The target is a two-component sensor histidine kinase from Halalkalibacter akibai, possibly a single domain of it.

Target sequence: MSRMLELLGKMLRIGLSKGDSIITIEKELTYLDYYMRIQKIQLEDRFEFKIDSPKELEHYYIPKLTLQPFVENAVIHGFQDGRKGKVTISVQEEANHLIIKVIDNGIGFNTLTPSKNKLHTGGYGIRNVIERLDVYFGKETSVNVMNREEGGIMVLIRIPKVKEQSGIQHTTA

Starting nanobody, numbered sequentially rather than by an antibody scheme: EVQLVESGGGLVQAGESLRLSCAASGSDYIIDYMGWYRQPPGKQREGVAAIWGRILFIYAESVKGRFAISKANAKNTVYLQMNSLRPEDTAVYYCKVEDRGVDYWGQGTQVTVSS

A model of the two together, with the target as the first chain:
């Protein structure tokens, strides 16, 4: 109980950072680590979480909570078959872009419709992230979602490298 | 009511390409979700590719890297570029859109890939 409350407090500090709509990848991954520790407690260790992120890439910036809805979705749907769940996050670079993957070992999906039940946590989480990324980056970003041959889902997020907190500009409508 | 007009199917040889298109009419709104499904001979219908908004792309693993979905919002038209076609891609391809919570399906277009 005390450990869970401590983790929740750390998550709220990051999630409620006043004035910061853009944070480092390091902070986003830290938030996800706290989230995953809470999930491991609630799921009684039926779940594994791995982050493969080079330290030199963690100083780049992304919109806050960009990865969170994809990780939440992976936990909810990747765990449903009763097998031990595993979620992996990797961060790599490719020229002027970052390639971020969220990979689970769950059932996958049989339809390609982003439904409330399959690509959605707590309402409109994934749709909100997609709309926000489109506003920030437009055609410089993409999100690709696919079933994996070995089972589970891969989400591939391609975003431009942003070196400074003031380096992201909103596109005007 | 939304009406869907599919085109671009046909008979091709393995390794060739086809481009499917599906134009949605009867909506005054930009349709956010548009996608393609297929039904291979003797099998159930399966999802192939979908696009939500402008930047969310969803692909079946079997077509990743070979097929590309795109959308022209001004025309409410979705396209499927199918490259490096294989005989196992033979199927009736169906367009699906979701407009304001209602699913609409096209009539299907046959794609046949011979070896």
């Amino acid at each position: 109980m005390s450990r869970m409350l401590e983790l929740l407090g750390k998550m709220l500090r990051i999630g409620l950072s006043k004035g910061d709509s853009i944070i480092t990848i390091e902070k986003e991954l830290t938030y996800l680590d706290y989230y995953m520790r809470i999930q491991k407690i609630q799921l009684e260790d039926r779940f594994e979480f791995k982050i493969d992120s080079p330290k030199e890439l963690e100083h780049y910036y992304i919109p806050k909570l960009t990865l969170q809805p994809f990780v939440e979705n992976a936990v909810i749907h990747g765990f449903q078959d009763g097998r031990k769940g595993k979620v992996t996050i990797s961060v790599q670079e490719e020229a002027n872009h970052l390639i971020i993957k969220v990979i689970d070992n769950g059932i996958g999906f049989n339809t390609l419709t982003p439904s409330k039940n399959k690509l959605h946590t707590g309402g409109y989480g994934i749709r909100n992230v997609i709309e926000r990324l489109d506003v920030y980056f437009g055609k410089e970003t993409s999100v690709n979602v696919m079933n994996r041959e070995e089972g589970g889902i891969m989400v591939l997020i391609r975003i431009p490298k942003v070196k400074e907190q003031s380096g992201i500009q909103h596109t005007t409508a | 009511e939304v009406q869907l007009v599919e085109s671009g199917g046909g008979l091709v040889q393995a390794g060739e390409s086809l481009r499917l298109s599906c134009a949605a009419s009867g909506s005054d709104y930009i349709i956010d979700y548009m996608g393609w499904y297929r039904q291979p001979p003797g099998k159930q219908r399966e999802g192939v590719a979908a696009i939500w908004g402008r930047i969310l792309f969803i692909y079946a693993e079997s077509v990743k890297g070979r097929f590309a979905i795109s959308k022209a919002n001004a025309k409410n038209t979705v396209y499927l570029q199918m490259n490096s076609l294989r005989p196992e891609d033979t199927a009736v391809y169906y367009c699906k859109v979701e407009d304001r919570g209602v699913d609409y399906w096209g009539q299907g277009t046959q794609v046949t890939v011979s070896s």

All structures and binding outcomes here are in silico predictions, a model's assessment of the interface rather than measurements.

The first step, W52L in the binder's CDR2, leaves predicted affinity essentially unchanged. The tryptophan lies against target P114, R127 and I130, whereas the smaller leucine only grazes the latter two. Binder D32 gains a salt bridge to target R127, which may offset the lost packing. The starting design remains the template, the best design so far, on which each step is made.

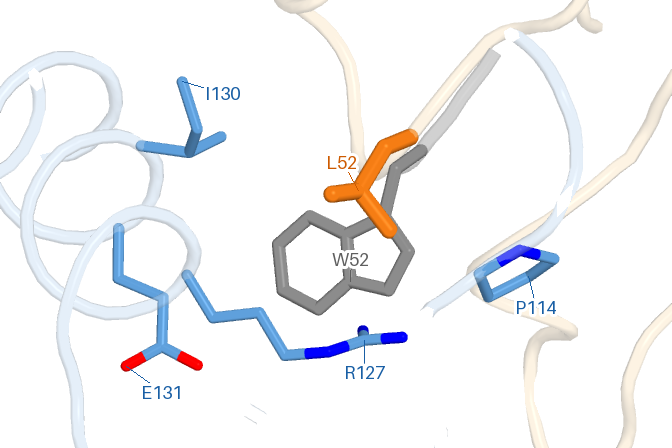
W52L near target P114, R127 and I130, with the old side chain in gray, the new one in orange and target residues in blue. Only one of the repeated predictions is pictured each time, with dashes for its possible hydrogen bonds; the discussion ignores those that don't recur across predictions.

With I58F+Y59E, also in CDR2, predicted affinity falls sharply. In the template, I58 rests on target F109, L112 and V145, while Y59 forms a backbone hydrogen bond with V145. The variant has no reliable pose, so this step cannot separate the effect of a bulkier ring from that of a new charge. The pair is discarded.

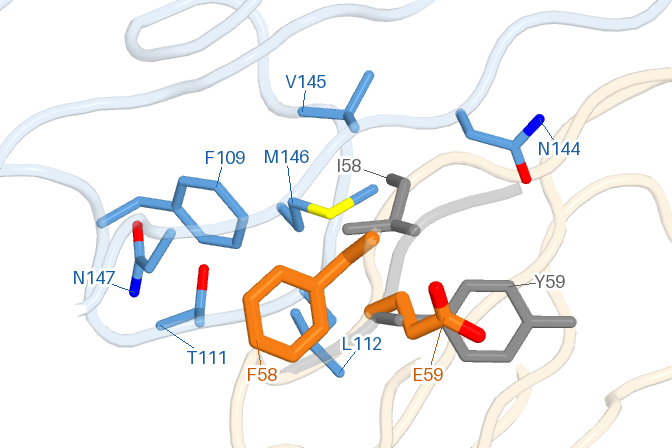
I58F+Y59E, laid onto the template's pose, near target F109, L112 and V145.

R54N+I55H is strongly disfavored by the calculation and is dropped. Binder R54 ordinarily lies against target D134. Its neighbor I55 fits among target I130, L133, D134 and T141, and its backbone pairs with V143. No dependable complex emerges after the change. A polar imidazole may suit this partly hydrophobic site poorly, although losing the arginine could also matter.

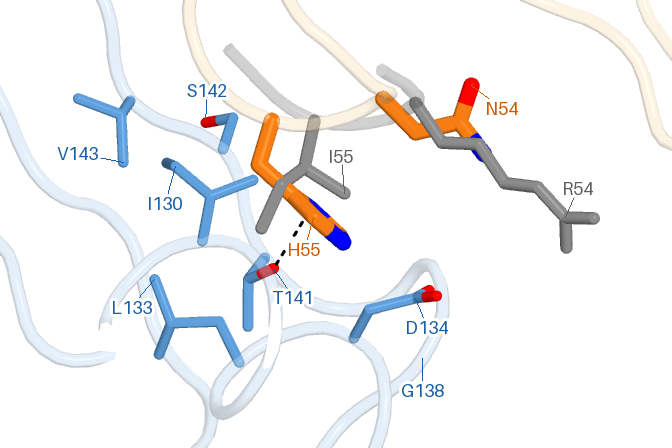
R54N+I55H near target I130, L133, D134 and T141.

Y33W+F57I is predicted to diminish binding greatly. In CDR1, Y33 hydrogen-bonds to the backbone of target L112 and covers L112, T113 and P114. In CDR2, F57 touches target S142 and pairs through its backbone with V143 and V145, extending a target strand. The model cannot place the variant with confidence, and neither replacement can be blamed individually. The template stands.

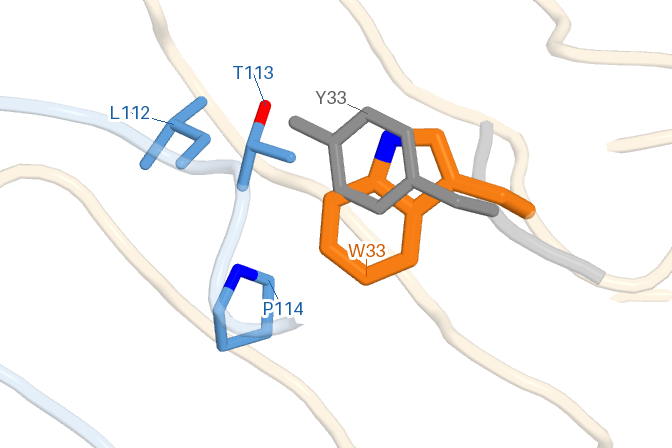
Y33W beside target L112, T113 and P114.

I55R underperforms by a wide margin in silico. The isoleucine's contacts with target I130, L133, D134 and T141 give way to an uncertain pose. Arginine might seem a natural partner for D134, but the result suggests that this site needs compact nonpolar packing more than a long, charged side chain. Isoleucine is retained.

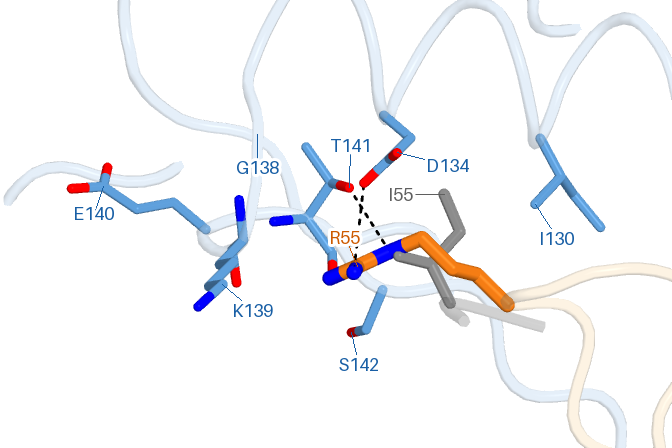
I55R near target I130, D134 and T141.

Predicted affinity holds about level with Y33Q+W52Q. Both rings give up their contacts around target P114: Q33 merely brushes K118, and Q52 finds no lasting partner. The binder shifts, bringing its framework Y37 against P114 and forming hydrogen bonds from its G47 to the T111 backbone and from its K96 to the P114 backbone. These new contacts plausibly compensate, but the template is unchanged.

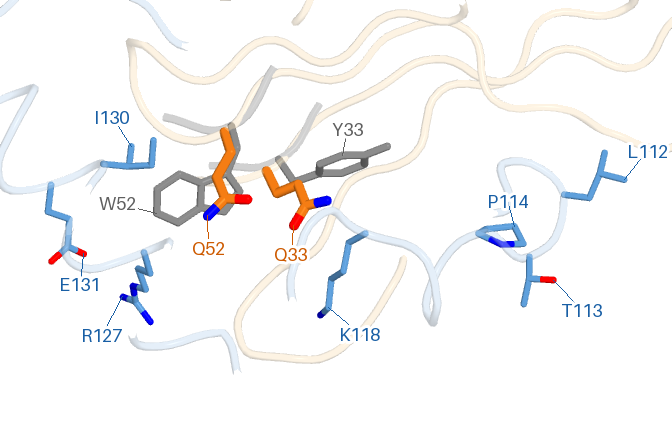
Y33Q+W52Q near target P114, K118, R127 and I130.

I58F on its own is predicted to boost binding and becomes the template. Where isoleucine touched target F109, L112 and V145, phenylalanine keeps V145 and reaches L119 in a shifted pose. The larger ring seems to suit this hydrophobic surface, even though binder Y33 and K96 lose hydrogen bonds to the target. The earlier setback with I58F+Y59E therefore points to Y59E, alone or in combination.

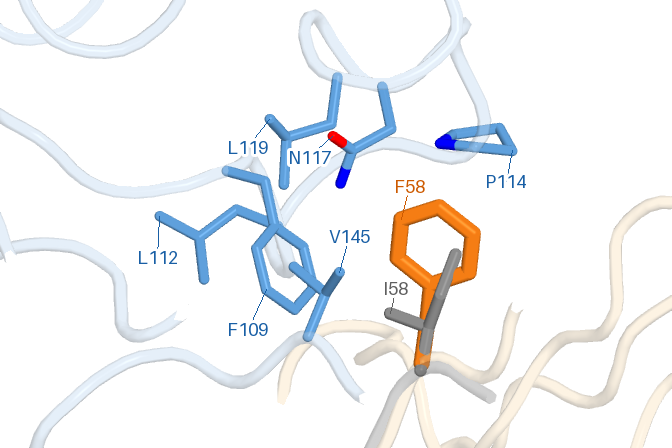
I58F among target F109, L112, L119 and V145.

Predicted affinity decreases steeply with Y59V, which is rejected. Binder Y59 contributes a backbone hydrogen bond to target V145, and the variant has no trustworthy pose. Valine could in principle make the same bond, so the contacts do not explain the loss. The tyrosine may instead support the binder's own structure beside the paired strand.

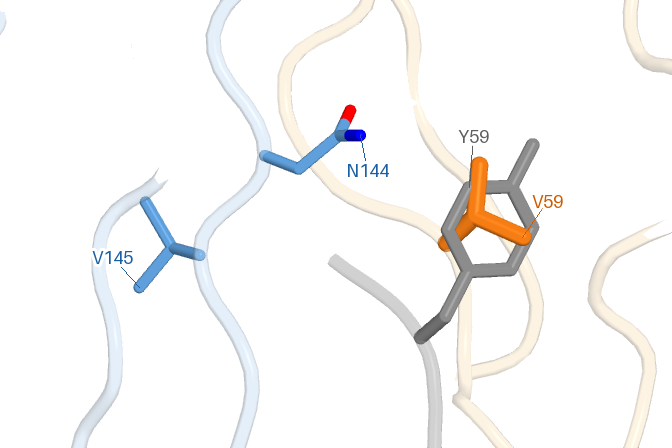
Y59V beside target N144 and V145.

The calculation heavily disfavors I55T. Threonine keeps the branched shape of isoleucine but is shorter and carries a hydroxyl, and the model no longer settles on a complex. As with arginine, the likely cost is the nonpolar fit against target I130 and L133. The template keeps I55.

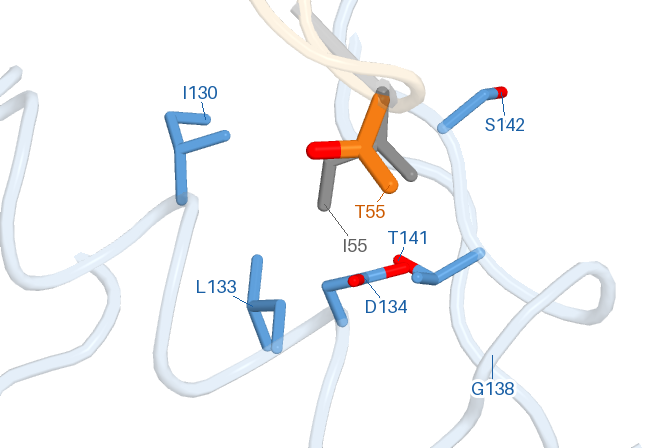
I55T near target I130, L133 and D134.

R54V+I55L likewise brings a large fall in predicted affinity and is set aside. In the current template, R54 forms a salt bridge with target D134, which valine cannot make. Leucine preserves the hydrophobicity of I55 but branches differently, perhaps fitting less well against target I130 and L133. With no reliable pose, the loss could stem from either replacement.

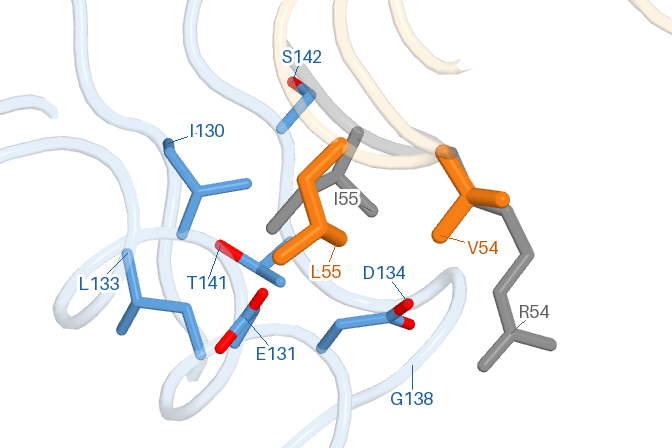
R54V+I55L, laid onto the template's pose, near target I130, L133 and D134.

E98Y, in CDR3, is predicted to diminish binding severely. The glutamate forms a salt bridge with target K116, whereas the tyrosine makes no persistent contact. Removing a complementary charge without adding packing is the probable cause, and E98 stays.

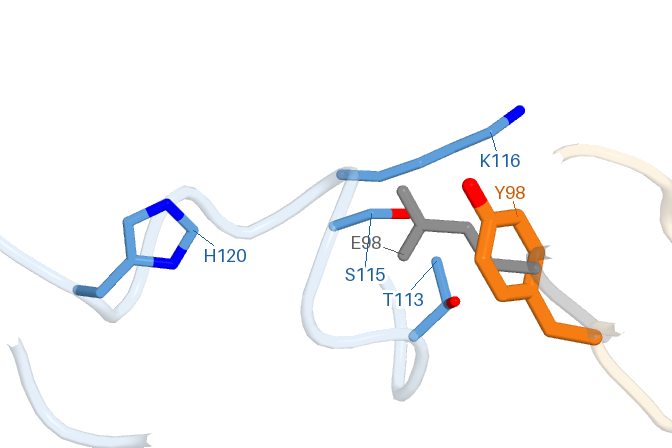
E98Y near target S115 and K116.

D32W+Y33W outperforms the template in silico and replaces it. Neither original CDR1 residue has a steady contact in the template's pose. Now W32 lies across target R127, I130 and E131, and W33 meets H120. A broad indole can cover both a hydrophobic residue and the aliphatic stems of charged ones, which may explain the appeal of that helical face. Binder W52 also moves from target R127 to F109, and F58 from V145 to T111, while Y59 loses its backbone bond. The gain belongs to the pair.

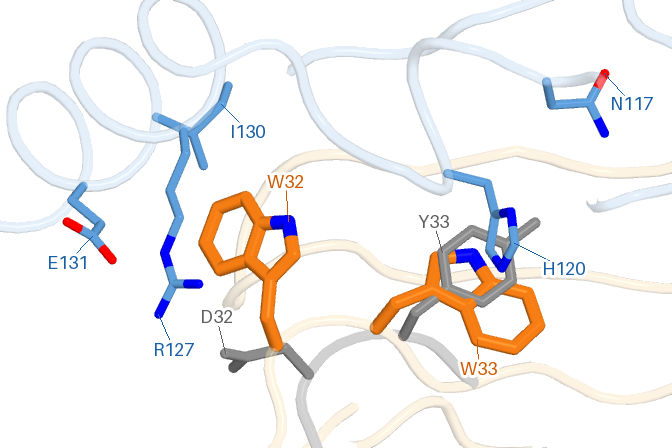
D32W+Y33W near target H120, R127, I130 and E131.

Predicted affinity rises with I30P+R100K, and both replacements are carried forward. Neither position, in CDR1 and CDR3 respectively, holds a steady target contact before or after, so direct contacts cannot account for the gain. Elsewhere, binder W33 gains target S115, W52 gains P114, and Y37 hydrogen-bonds to the L112 backbone. An indirect effect on loop shape, such as stiffening by proline, is possible but not established.

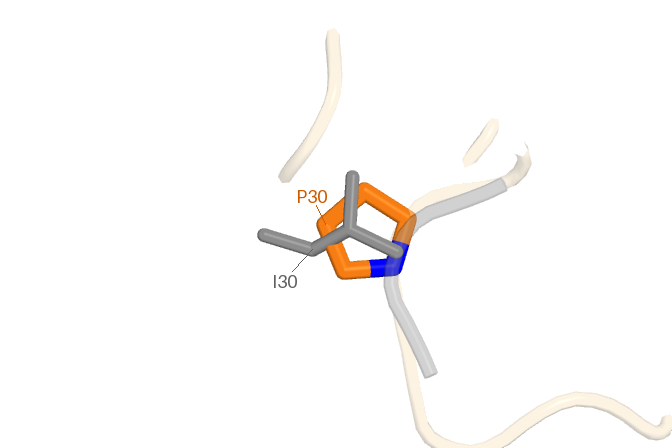
I30P, with no target residue close enough to be drawn.

W33M+Y59W underperforms badly in silico and is not kept. Methionine loses the tryptophan's hold on target P114 and S115. Whereas Y59 only skims target N144 and V145, W59 lies against F109 and T111 and makes a backbone hydrogen bond to N147. The pose shifts, however, detaching binder Y37 from L112 and W52 from F109. The new contacts apparently fail to make up for those surrendered.

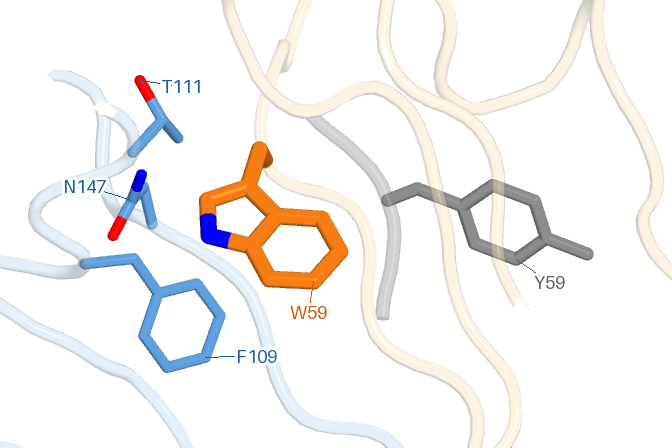
Y59W near target F109, T111 and N147, with the old binder laid onto the new pose.

For W32D+L56F, predicted affinity decreases markedly, and the template is retained. The restored aspartate scarcely reaches target R127, giving up the tryptophan's coverage of R127, I130 and E131. F56 keeps the leucine's contacts with target I130, V143 and V145 and adds L119. Meanwhile, binder W52 leaves F109 and P114, Y37 loses its bond to L112, and E61 approaches the like-charged target E149. Lost packing at position 32 and crowding at 56 are both plausible causes.

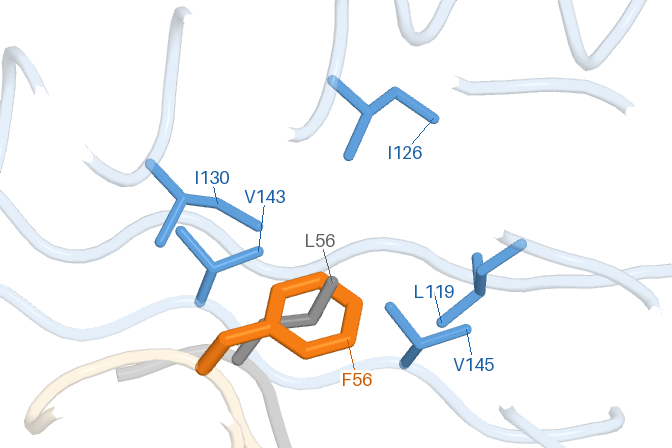
L56F among target L119, I130, V143 and V145.

The best design overall carries I30P+D32W+Y33W+I58F+R100K. It has a confidently modelled interface and far outperforms the starting nanobody in silico.

Final sequence: EVQLVESGGGLVQAGESLRLSCAASGSDYPIWWMGWYRQPPGKQREGVAAIWGRILFFYAESVKGRFAISKANAKNTVYLQMNSLRPEDTAVYYCKVEDKGVDYWGQGTQVTVSS

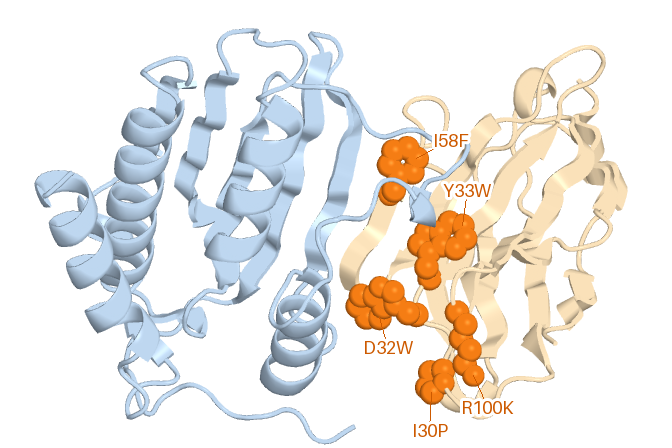
The whole final complex, with the target in pale blue, the binder in pale orange and side chains that differ from the start as orange spheres.

Against this target, the predictions favor a CDR2 that pairs its backbone with target V143 and V145, through binder I55 and F57, and surrounds that pairing with hydrophobic side chains. Position 55 prefers isoleucine against target I130 and L133, with L56 packed alongside and phenylalanine at 58 near F109 and T111. Aromatic residues furnish much of the remaining surface: W32 on the target helix bearing R127, I130 and E131, W33 on P114 and S115, Y37 on L112, and W52 on F109, P114 and L119, although position 52 tolerates smaller residues in the starting design. Complementary charges complete the interface, with binder R54 facing target D134 and an acidic CDR3 residue facing K116, first E98 and ultimately D103.

The calculations argue against polar or charged residues at 55 and against tyrosine at 98. They also counsel keeping Y59, since every variant that replaces it is disfavored despite its sparse contacts. Added bulk is favored only selectively, and a new contact appears to be worth little when the neighboring aromatic residues lose theirs.